Side-chain variants of an antibody Fv against a bacterial MOSC domain-containing protein

This site on a bacterial MOSC domain-containing protein asks a binder to cover a largely nonpolar surface of helices and loops while accommodating the acidic side chains and exposed backbone among them. Every structure described here, and every gain, loss or tie, comes from computation rather than measurement.

Target sequence: MSVMKKVVALFIAEDGEAPMQAVDTVQLESGKGIVGDRYYHDKGTFSEKLAGLPDRELTLIESEKIADFNQTFGFDFSSGDFRRNIVTEGVDLNSLVDQEFSIGAVRLRGIRLCEPCAHLAGVLVPELLPGMVHKAGLRAQILEDGLINISDPIQI

Starting Fv: VH: QVQLVESGGGVVRPGRSLRLSCAASGFTLSDYFMNWVRQAPGKGLEWVAYIIPSGNKTYYRDSVKGRFTISRDDSKNTLYLQMNSLRTEDTAVYYCARLDFEELSPNDAAYYMDVWGLGTTVTVSS VL: DIVMTQSPLSLSVTPGEPASISCRSSQSLDTGTGLIYLDWYLQKPGHSPQLLIYLASERFSGVPDRFSGSGSGTEYTLKISRVEAEDVGVYYCMQNLFLPGTFGQGTKLEIK

In silico complex, binder last:
């Protein structure tokens, strides 16, 4: 029996310095991102780089990769510590680069892998960089507006 | 000039407590990962604990977990190691050490312990 | 915990001659980036440790170019091309990839 492909956690932050807050539902807007999230606000008056960059709309990470990192490298991070919006279970996110997929009724396209960020490692733990190479998630584009809830199924 | 100076070592009986201090000068402690490393008499180096720059996460070697607490006071620029329920095997020179984190690219960094204190001696004996 | 094993544990060298110290890790320290978090420290008699090499092969600021590090996987080497009297002390390798970071047991270098 394969594990069902689903959302297990959702996170947003008001700005780049704010702690990630767990939420039960997020509203997605094509071309903008997640309402209330730090990257949604970057489509405002100042961010000319965002107009041509669909890969800033939202981020996903596998709960399995977080568990693997903790076990292999000796840590106890929670899923929100990696600052991704959507935590998944049962999905190979790396295989979704250049692929369309659905979460609930929302259609998405995988754009590129999230690699571990040196700035995040510098404030979290240094081992994040070598430990999460090619395992730190997926950046995705929102193709249709809609809501995503915890436990929503993921269809490829 | 960058410097770390430990204090608070001494001779105590098993089961007692000590608090070590590490005073930093020439840099701000909260910009760095800070470590305690110890060296038993005639033995090699052993990592004990570190605290992350924000101060809200701490990590310990298994043999001291639950007995030792690393902390810091940013207003005094001082790192601490509270050592409770001391055992004879905790006898060592204790060093504090700064871990430098150098971003090489958006996805790569170097990290290493570049500044070490002078050490303070803890002896646990009955 | 990752076990770091050094050899030899003691080394006696004539001034001006080369020295070589090996360090083996109980599992690979290779990463997907090519960066290897393996450091070398020297503890001179009566002093605290000082960093010599980081990232397996990078000399720390102020370290003479007679010191060099190399290796990959589970096997690492520190070389001193021409040993000088000031090089006396105990050399430690350390892996800082996996928590807890761990040191080798040390290699004592002495002058003949």
């Amino acid at each position: 029996m394969s594990v069902m492909k689903k959302v297990v956690a959702l996170f947003i932050a008001e700005d780049g310095e704010a702690p990630m807050q767990a939420v039960d539902t997020v509203q997605l807007e094509s071309g903008k991102g997640i309402v209330g999230d730090r990257y949604y606000h970057d489509k405002g008056t100042f961010s000319e780089k965002l107009a041509g960059l669909p890969d800033r709309e939202l981020t996903l990470i596998e709960s399995e990769k977080i568990a693997d990192f903790n076990q292999t490298f000796g840590f106890d991070f929670s899923s929100g510590d990696f600052r991704r919006n959507i935590v998944t279970e049962g999905v190979d996110l790396n295989s979704l680069v250049d692929q369309e997929f659905s979460i609930g009724a929302v259609r998405l396209r995988g754009i590129r892998l999230c690699e571990p960020c040196a700035h995040l490692a510098g404030v979290l733990v240094p081992e994040l960089l070598p430990g999460m190479v090619h395992k730190a998630g997926l950046r995705a584009q929102i193709l249709e507006d809609g809501l995503i809830n915890i436990s929503d199924p993921i269809q490829i | 000039q960058v410097q770390l100076v430990e204090s608070g070592g001494g001779v105590v009986r098993p089961g007692r407590s000590l608090r070590l201090s590490c005073a930093a000068s020439g840099f701000t402690l909260s910009d760095y990962f800070m470590n305690w490393v110890r060296q038993a008499p005639g033995k090699g180096l052993e990592w004990v604990a570190y605290i992350i720059p924000s101060g809200n996460k701490t990590y310990y070697r298994d043999s001291v977990k639950g007995r030792f607490t690393i902390s810091r006071d940013d207003s005094k620029n001082t790192l601490y190691l509270q050592m409770n329920s001391l055992r004879t095997e905790d006898t060592a020179v204790y060093y504090c050490a700064r871990l430098d984190f150098e971003e090489l690219s958006p996805n790569d960094a170097a990290y290493y312990m570049d500044v070490w204190g002078l050490g303070t001696t803890v002896t646990v004996s009955s | 915990d990752i076990v770091m094993t050094q050899s030899p544990l003691s080394l006696s060298v004539t001034p001006g001659e080369p020295a070589s110290i090996s360090c083996r890790s109980s599992q690979s320290l290779d990463t997907g980036t090519g960066l290897i978090y393996l450091d070398w420290y020297l503890q001179k008699p009566g002093h605290s440790p000082q960093l010599l090499i980081y990232l397996a092969s990078e000399r720390f600021s102020g370290v003479p170019d007679r010191f060099s590090g190399s290796g990959s996987g589970t096997e690492y080497t520190l070389k001193i091309s021409r040993v000088e009297a000031e090089d006396v002390g105990v050399y430690y390798c350390m892996q800082n990839l996996f928590l807890p970071g761990t040191f080798g047991q040390g290699t004592k270098l002495e002058i003949k």

Binder residues carry H: for the heavy chain or L: for the light chain, and target residues have no prefix. Numbering is sequential along each chain. Each mutant is built on and compared with the incumbent, the best design so far.

H:Phe33→Tyr, in CDR-H1, lowers predicted affinity sharply. The phenylalanine lies against Gly122, Leu124, Val125 and Pro126, whereas the mutant cannot be placed reliably on the target. This nonpolar patch may offer the added hydroxyl neither room nor a partner.

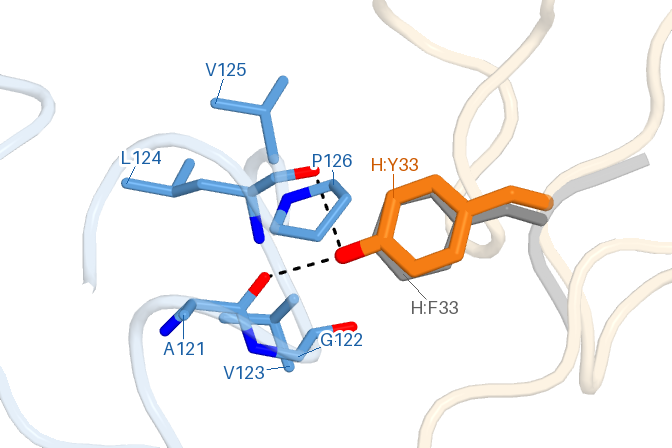
H:Phe33→Tyr near Gly122, Leu124, Val125 and Pro126, with the old side chain gray, the new one orange and target residues blue. Dashes in these pictures mark polar contacts in a single prediction; the description keeps to bonds found in a majority of the models.

With L:Phe98→Pro, in CDR-L3, predicted affinity falls. The original ring rests on Thr72 and Phe73, and the mutant's binding geometry is uncertain. Proline probably gives up that packing and may distort the loop.

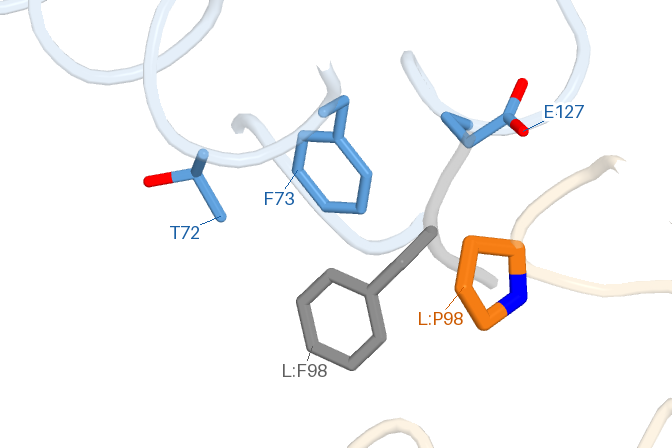
L:Phe98→Pro beside Thr72, Phe73 and Glu127.

H:Ala109→Ile, in CDR-H3, brings a large fall in predicted affinity. Alanine only grazes Leu129, and the mutant yields no dependable model of the complex. There may be too little space for a branched side chain.

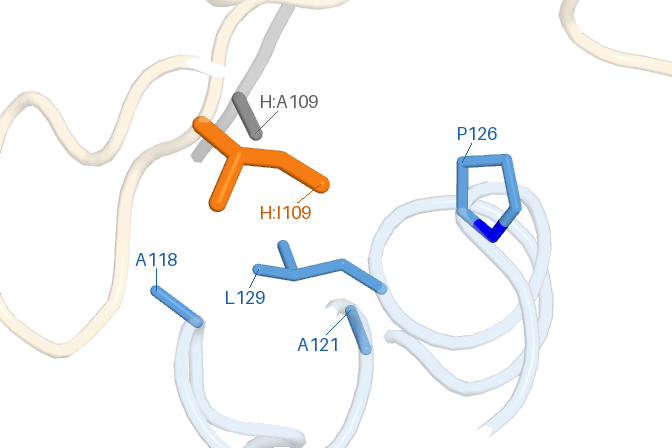
H:Ala109→Ile with Ala118, Ala121, Pro126 and Leu129.

H:Asp108→Thr, in CDR-H3, raises predicted affinity, and the mutant becomes the incumbent. Both residues merely brush Ala118 and Leu129, although neighboring H:Asn107 gains packing against Glu115. Removing a charge beside nonpolar residues may lower the cost of shedding water.

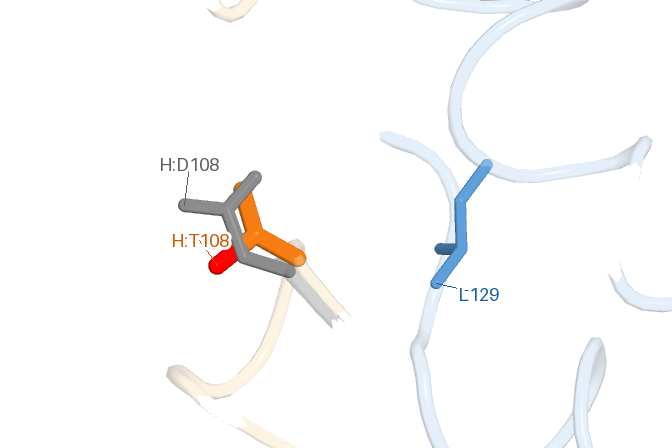
H:Asp108→Thr near Leu129.

After H:Asn107→Arg, in the same loop, predicted affinity falls. Arginine still meets Glu115 but loses asparagine's hydrogen bond to the Pro116 backbone. Elsewhere, H:Lys57 gains a salt bridge to Asp81 and L:Thr33 leaves Val133. The short amide seems more useful here than a long cation.

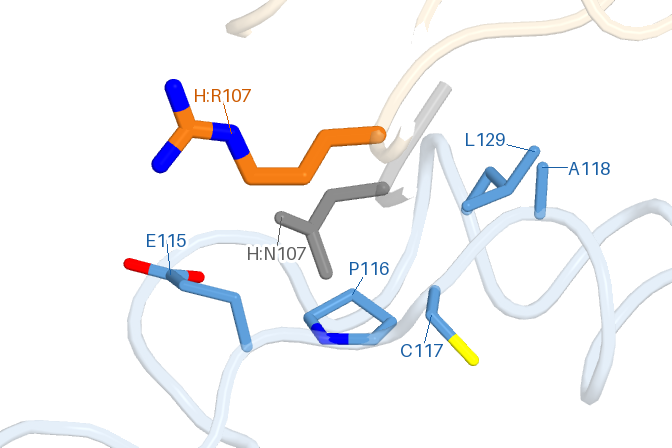
H:Asn107→Arg beside Glu115, Pro116 and Cys117.

H:Phe101→Met, in CDR-H3, gives a rise in predicted affinity and is carried forward. Methionine keeps the ring's contacts with Ala118, Ala121, Gly122 and Pro126 but not Leu129. H:Tyr59 gains a hydrogen bond to Asp76 and H:Tyr111 reaches Glu127, while H:Asn107 leaves Glu115. A flexible nonpolar chain may fit this helical surface better and let the other contacts settle.

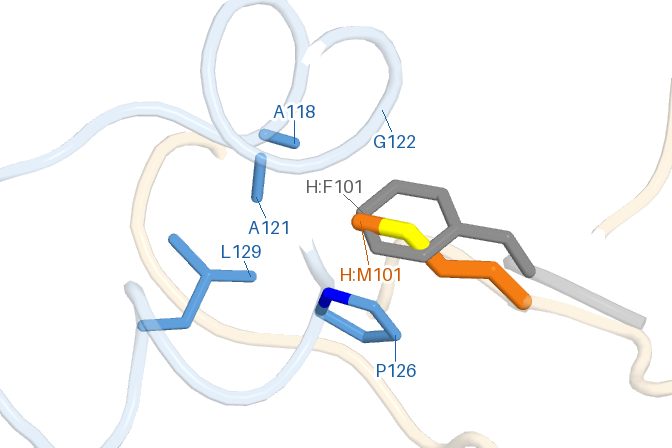
H:Phe101→Met with Ala118, Ala121, Gly122, Pro126 and Leu129.

With H:Tyr111→Ile, also in CDR-H3, predicted affinity falls steeply. Isoleucine retains Pro126 but loses Glu127. The bonds from H:Lys57 and H:Tyr59 to the Asp76 side chain disappear, as does H:Phe33 packing on Leu124, despite new contacts of H:Tyr59 with Val125 and H:Asn107 with Glu115. The tyrosine may help seat the wider interface.

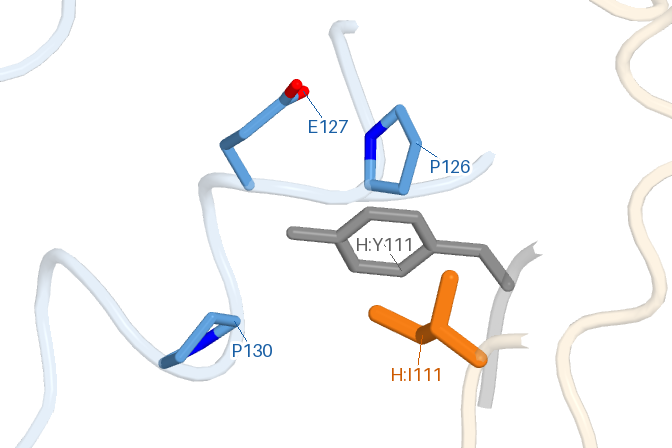
H:Tyr111→Ile beside Pro126, Glu127 and Pro130.

H:Met101→Arg lowers predicted affinity greatly. Methionine's packing gives way to a hydrogen bond with the Ala118 backbone. CDR-L1 gains contacts at Leu129 and Pro130, but the salt bridge and H:Tyr59 hydrogen bond to Asp76 are lost, along with H:Tyr111 packing on Glu127. A surface that accepts phenylalanine and methionine probably resists a buried charge.

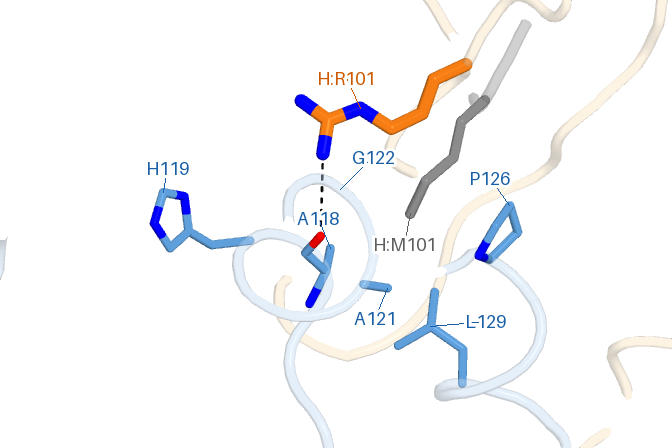
H:Met101→Arg with Ala118, Ala121, Gly122 and Pro126.

For H:Ile52→Phe, in CDR-H2, the fall in predicted affinity is large. Isoleucine skims Val123, Leu124 and Val125, whereas the ring packs against Phe77, Leu124 and Val125, and H:Phe33 loses Gly122. The added bulk may disturb adjacent packing, so closer contact need not mean a better fit.

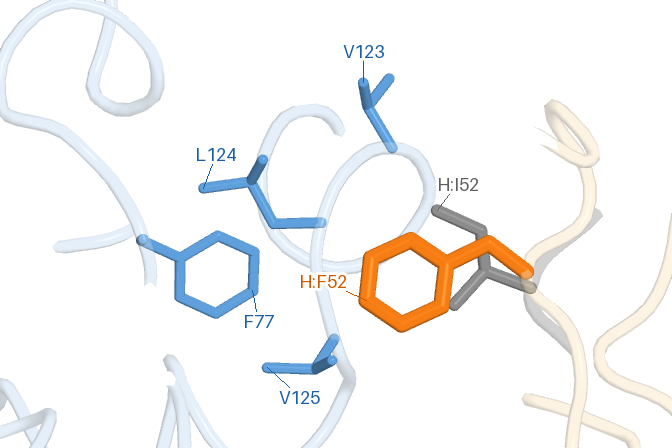
H:Ile52→Phe near Phe77, Val123, Leu124 and Val125.

H:Thr108→Phe sends predicted affinity sharply down. Either side chain makes only glancing contact with Leu129, and H:Lys57 gains a salt bridge to Asp81. These contacts do not explain the loss.

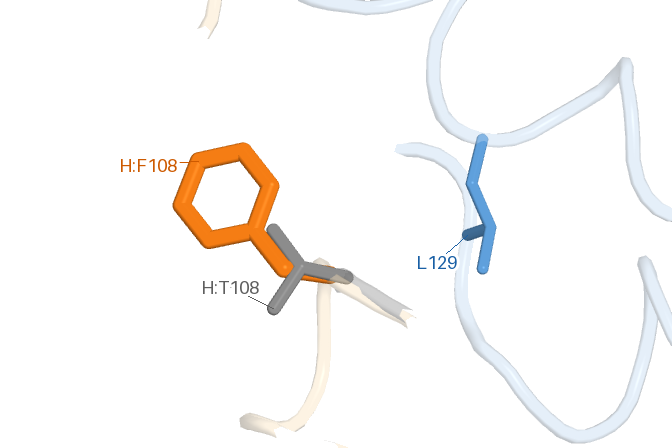
H:Thr108→Phe near Leu129.

With L:Gly32→Glu, in CDR-L1, predicted affinity rises, making this mutant the incumbent. Glycine has no lasting contact with the target, while glutamate lies against Val133. No salt bridge appears, so the benefit may come from the nonpolar stem of the side chain or from a less flexible loop.

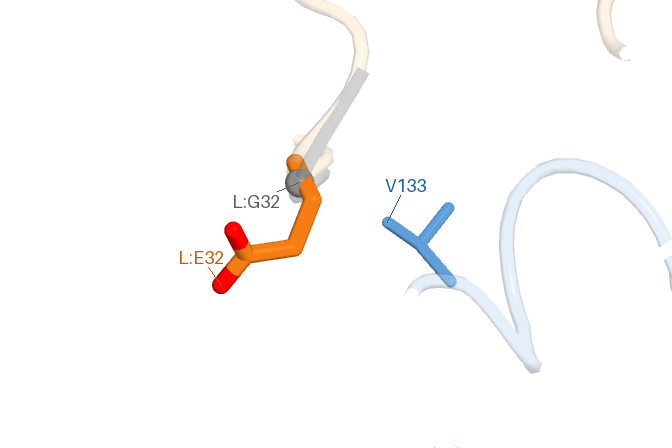
L:Gly32→Glu beside Val133.

H:Pro106→Glu, in CDR-H3, leaves predicted affinity about level, and proline stays. The backbone hydrogen bond to Ala118 persists, and glutamate adds a salt bridge to Lys49. That pairing may only offset the cost of desolvation or of losing proline's rigidity.

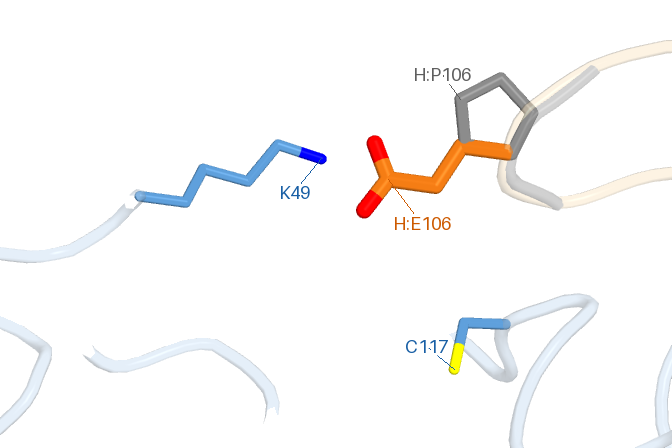
H:Pro106→Glu with Lys49 and Cys117.

H:Leu99→Ile, in CDR-H3, makes little difference to predicted affinity and is not retained. Leucine lightly touches Pro126, and isoleucine has no persistent target contact, suggesting that this touch contributes little.

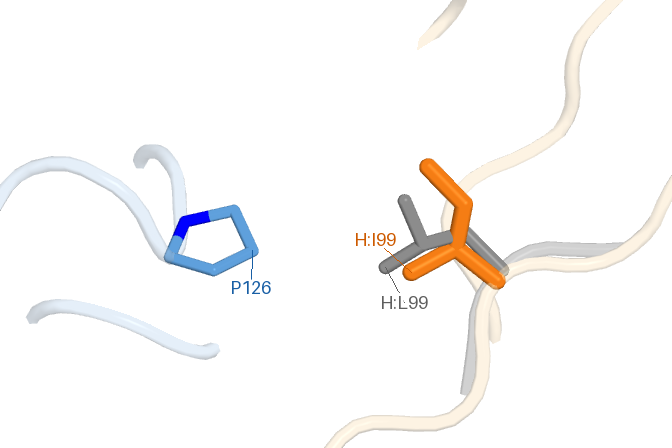
H:Leu99→Ile near Pro126.

After H:Tyr59→Glu, in CDR-H2, predicted affinity falls far below the incumbent's. Tyrosine packs against Phe75 and Asp76 and hydrogen-bonds to the latter. Glutamate instead puts a negative charge near Asp76. Repulsion and lost packing probably outweigh a new contact between H:Tyr50 and Val125.

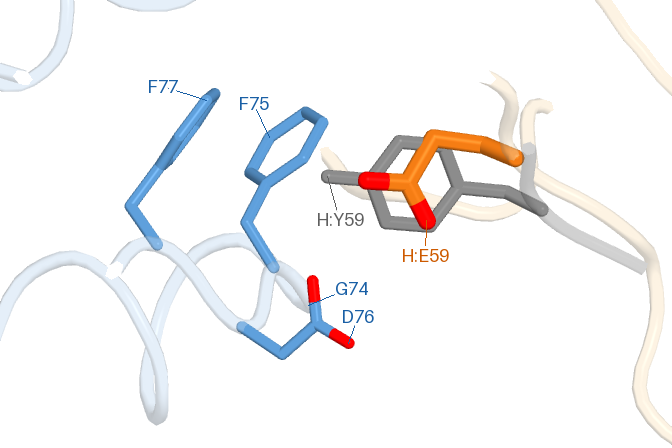
H:Tyr59→Glu beside Phe75, Asp76 and Phe77.

With H:Phe33→Met, predicted affinity is essentially unchanged, and the incumbent stands. Methionine covers Gly122, Val125 and Pro126, losing only Leu124. Taken with the tyrosine result, this suggests that nonpolar character matters more here than an aromatic ring.

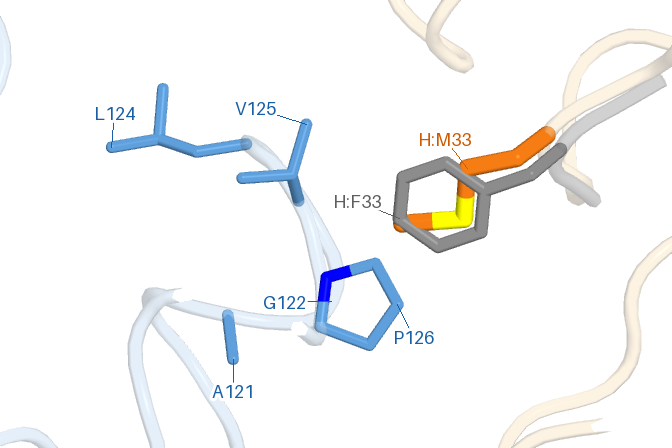
H:Phe33→Met with Gly122, Leu124, Val125 and Pro126.

H:Pro53→Arg, in CDR-H2, raises predicted affinity and is kept. Proline scarcely reaches Gly122, whereas arginine packs against it and hydrogen-bonds to its backbone. Glycine leaves the main chain accessible, which plausibly suits a long hydrogen-bond donor.

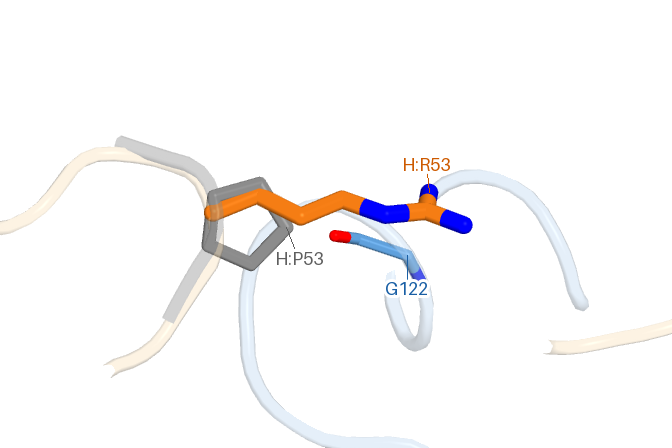
H:Pro53→Arg beside Gly122.

For L:Phe98→Tyr, predicted affinity holds roughly steady, so phenylalanine remains. Both rings rest on Thr72 and Phe73. Unlike proline, tyrosine preserves the aromatic surface, and its hydroxyl appears to be tolerated.

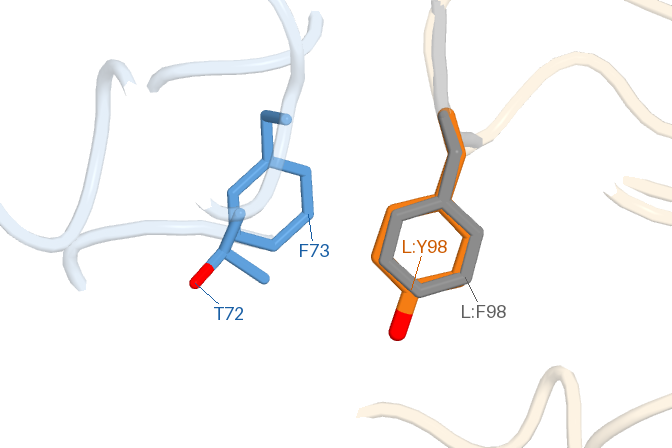
L:Phe98→Tyr beside Thr72 and Phe73.

The best design of the series combines H:Pro53→Arg, H:Phe101→Met, H:Asp108→Thr and L:Gly32→Glu. Its predicted affinity is far above that of the starting Fv, and its interface is modelled with confidence.

Final Fv: VH: QVQLVESGGGVVRPGRSLRLSCAASGFTLSDYFMNWVRQAPGKGLEWVAYIIRSGNKTYYRDSVKGRFTISRDDSKNTLYLQMNSLRTEDTAVYYCARLDMEELSPNTAAYYMDVWGLGTTVTVSS VL: DIVMTQSPLSLSVTPGEPASISCRSSQSLDTETGLIYLDWYLQKPGHSPQLLIYLASERFSGVPDRFSGSGSGTEYTLKISRVEAEDVGVYYCMQNLFLPGTFGQGTKLEIK

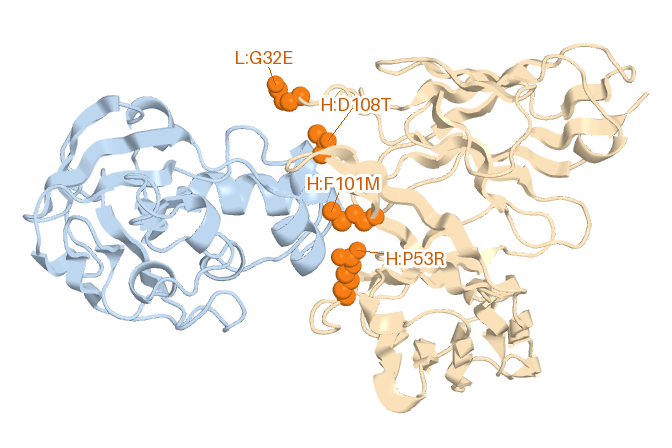
The final complex, with the target pale blue, the binder pale orange and side chains that differ from the start as orange spheres.

Against this target, the predictions favor a nonpolar center over the stretch from Ala118 to Pro126, with phenylalanine or methionine at H:33, methionine at H:101, and tyrosine at H:111 extending to Glu127. Alongside it, H:Tyr59 and H:Lys57 engage Asp76, and phenylalanine or tyrosine at L:98 covers Thr72 and Phe73. Hydrogen bonds to the target backbone come from the side chains of H:Arg53 and H:Asn107 and the main chain of H:Pro106 and L:Leu99. At the margins, threonine is preferred at H:108 and glutamate at L:32.

The predictions disfavor added bulk at the lightly touching positions H:52, H:108 and H:109, a tyrosine hydroxyl at H:33, arginine at H:101 or H:107, and an acid at H:59 facing Asp76. They also weigh against replacing the ring at H:111 with isoleucine or that at L:98 with proline.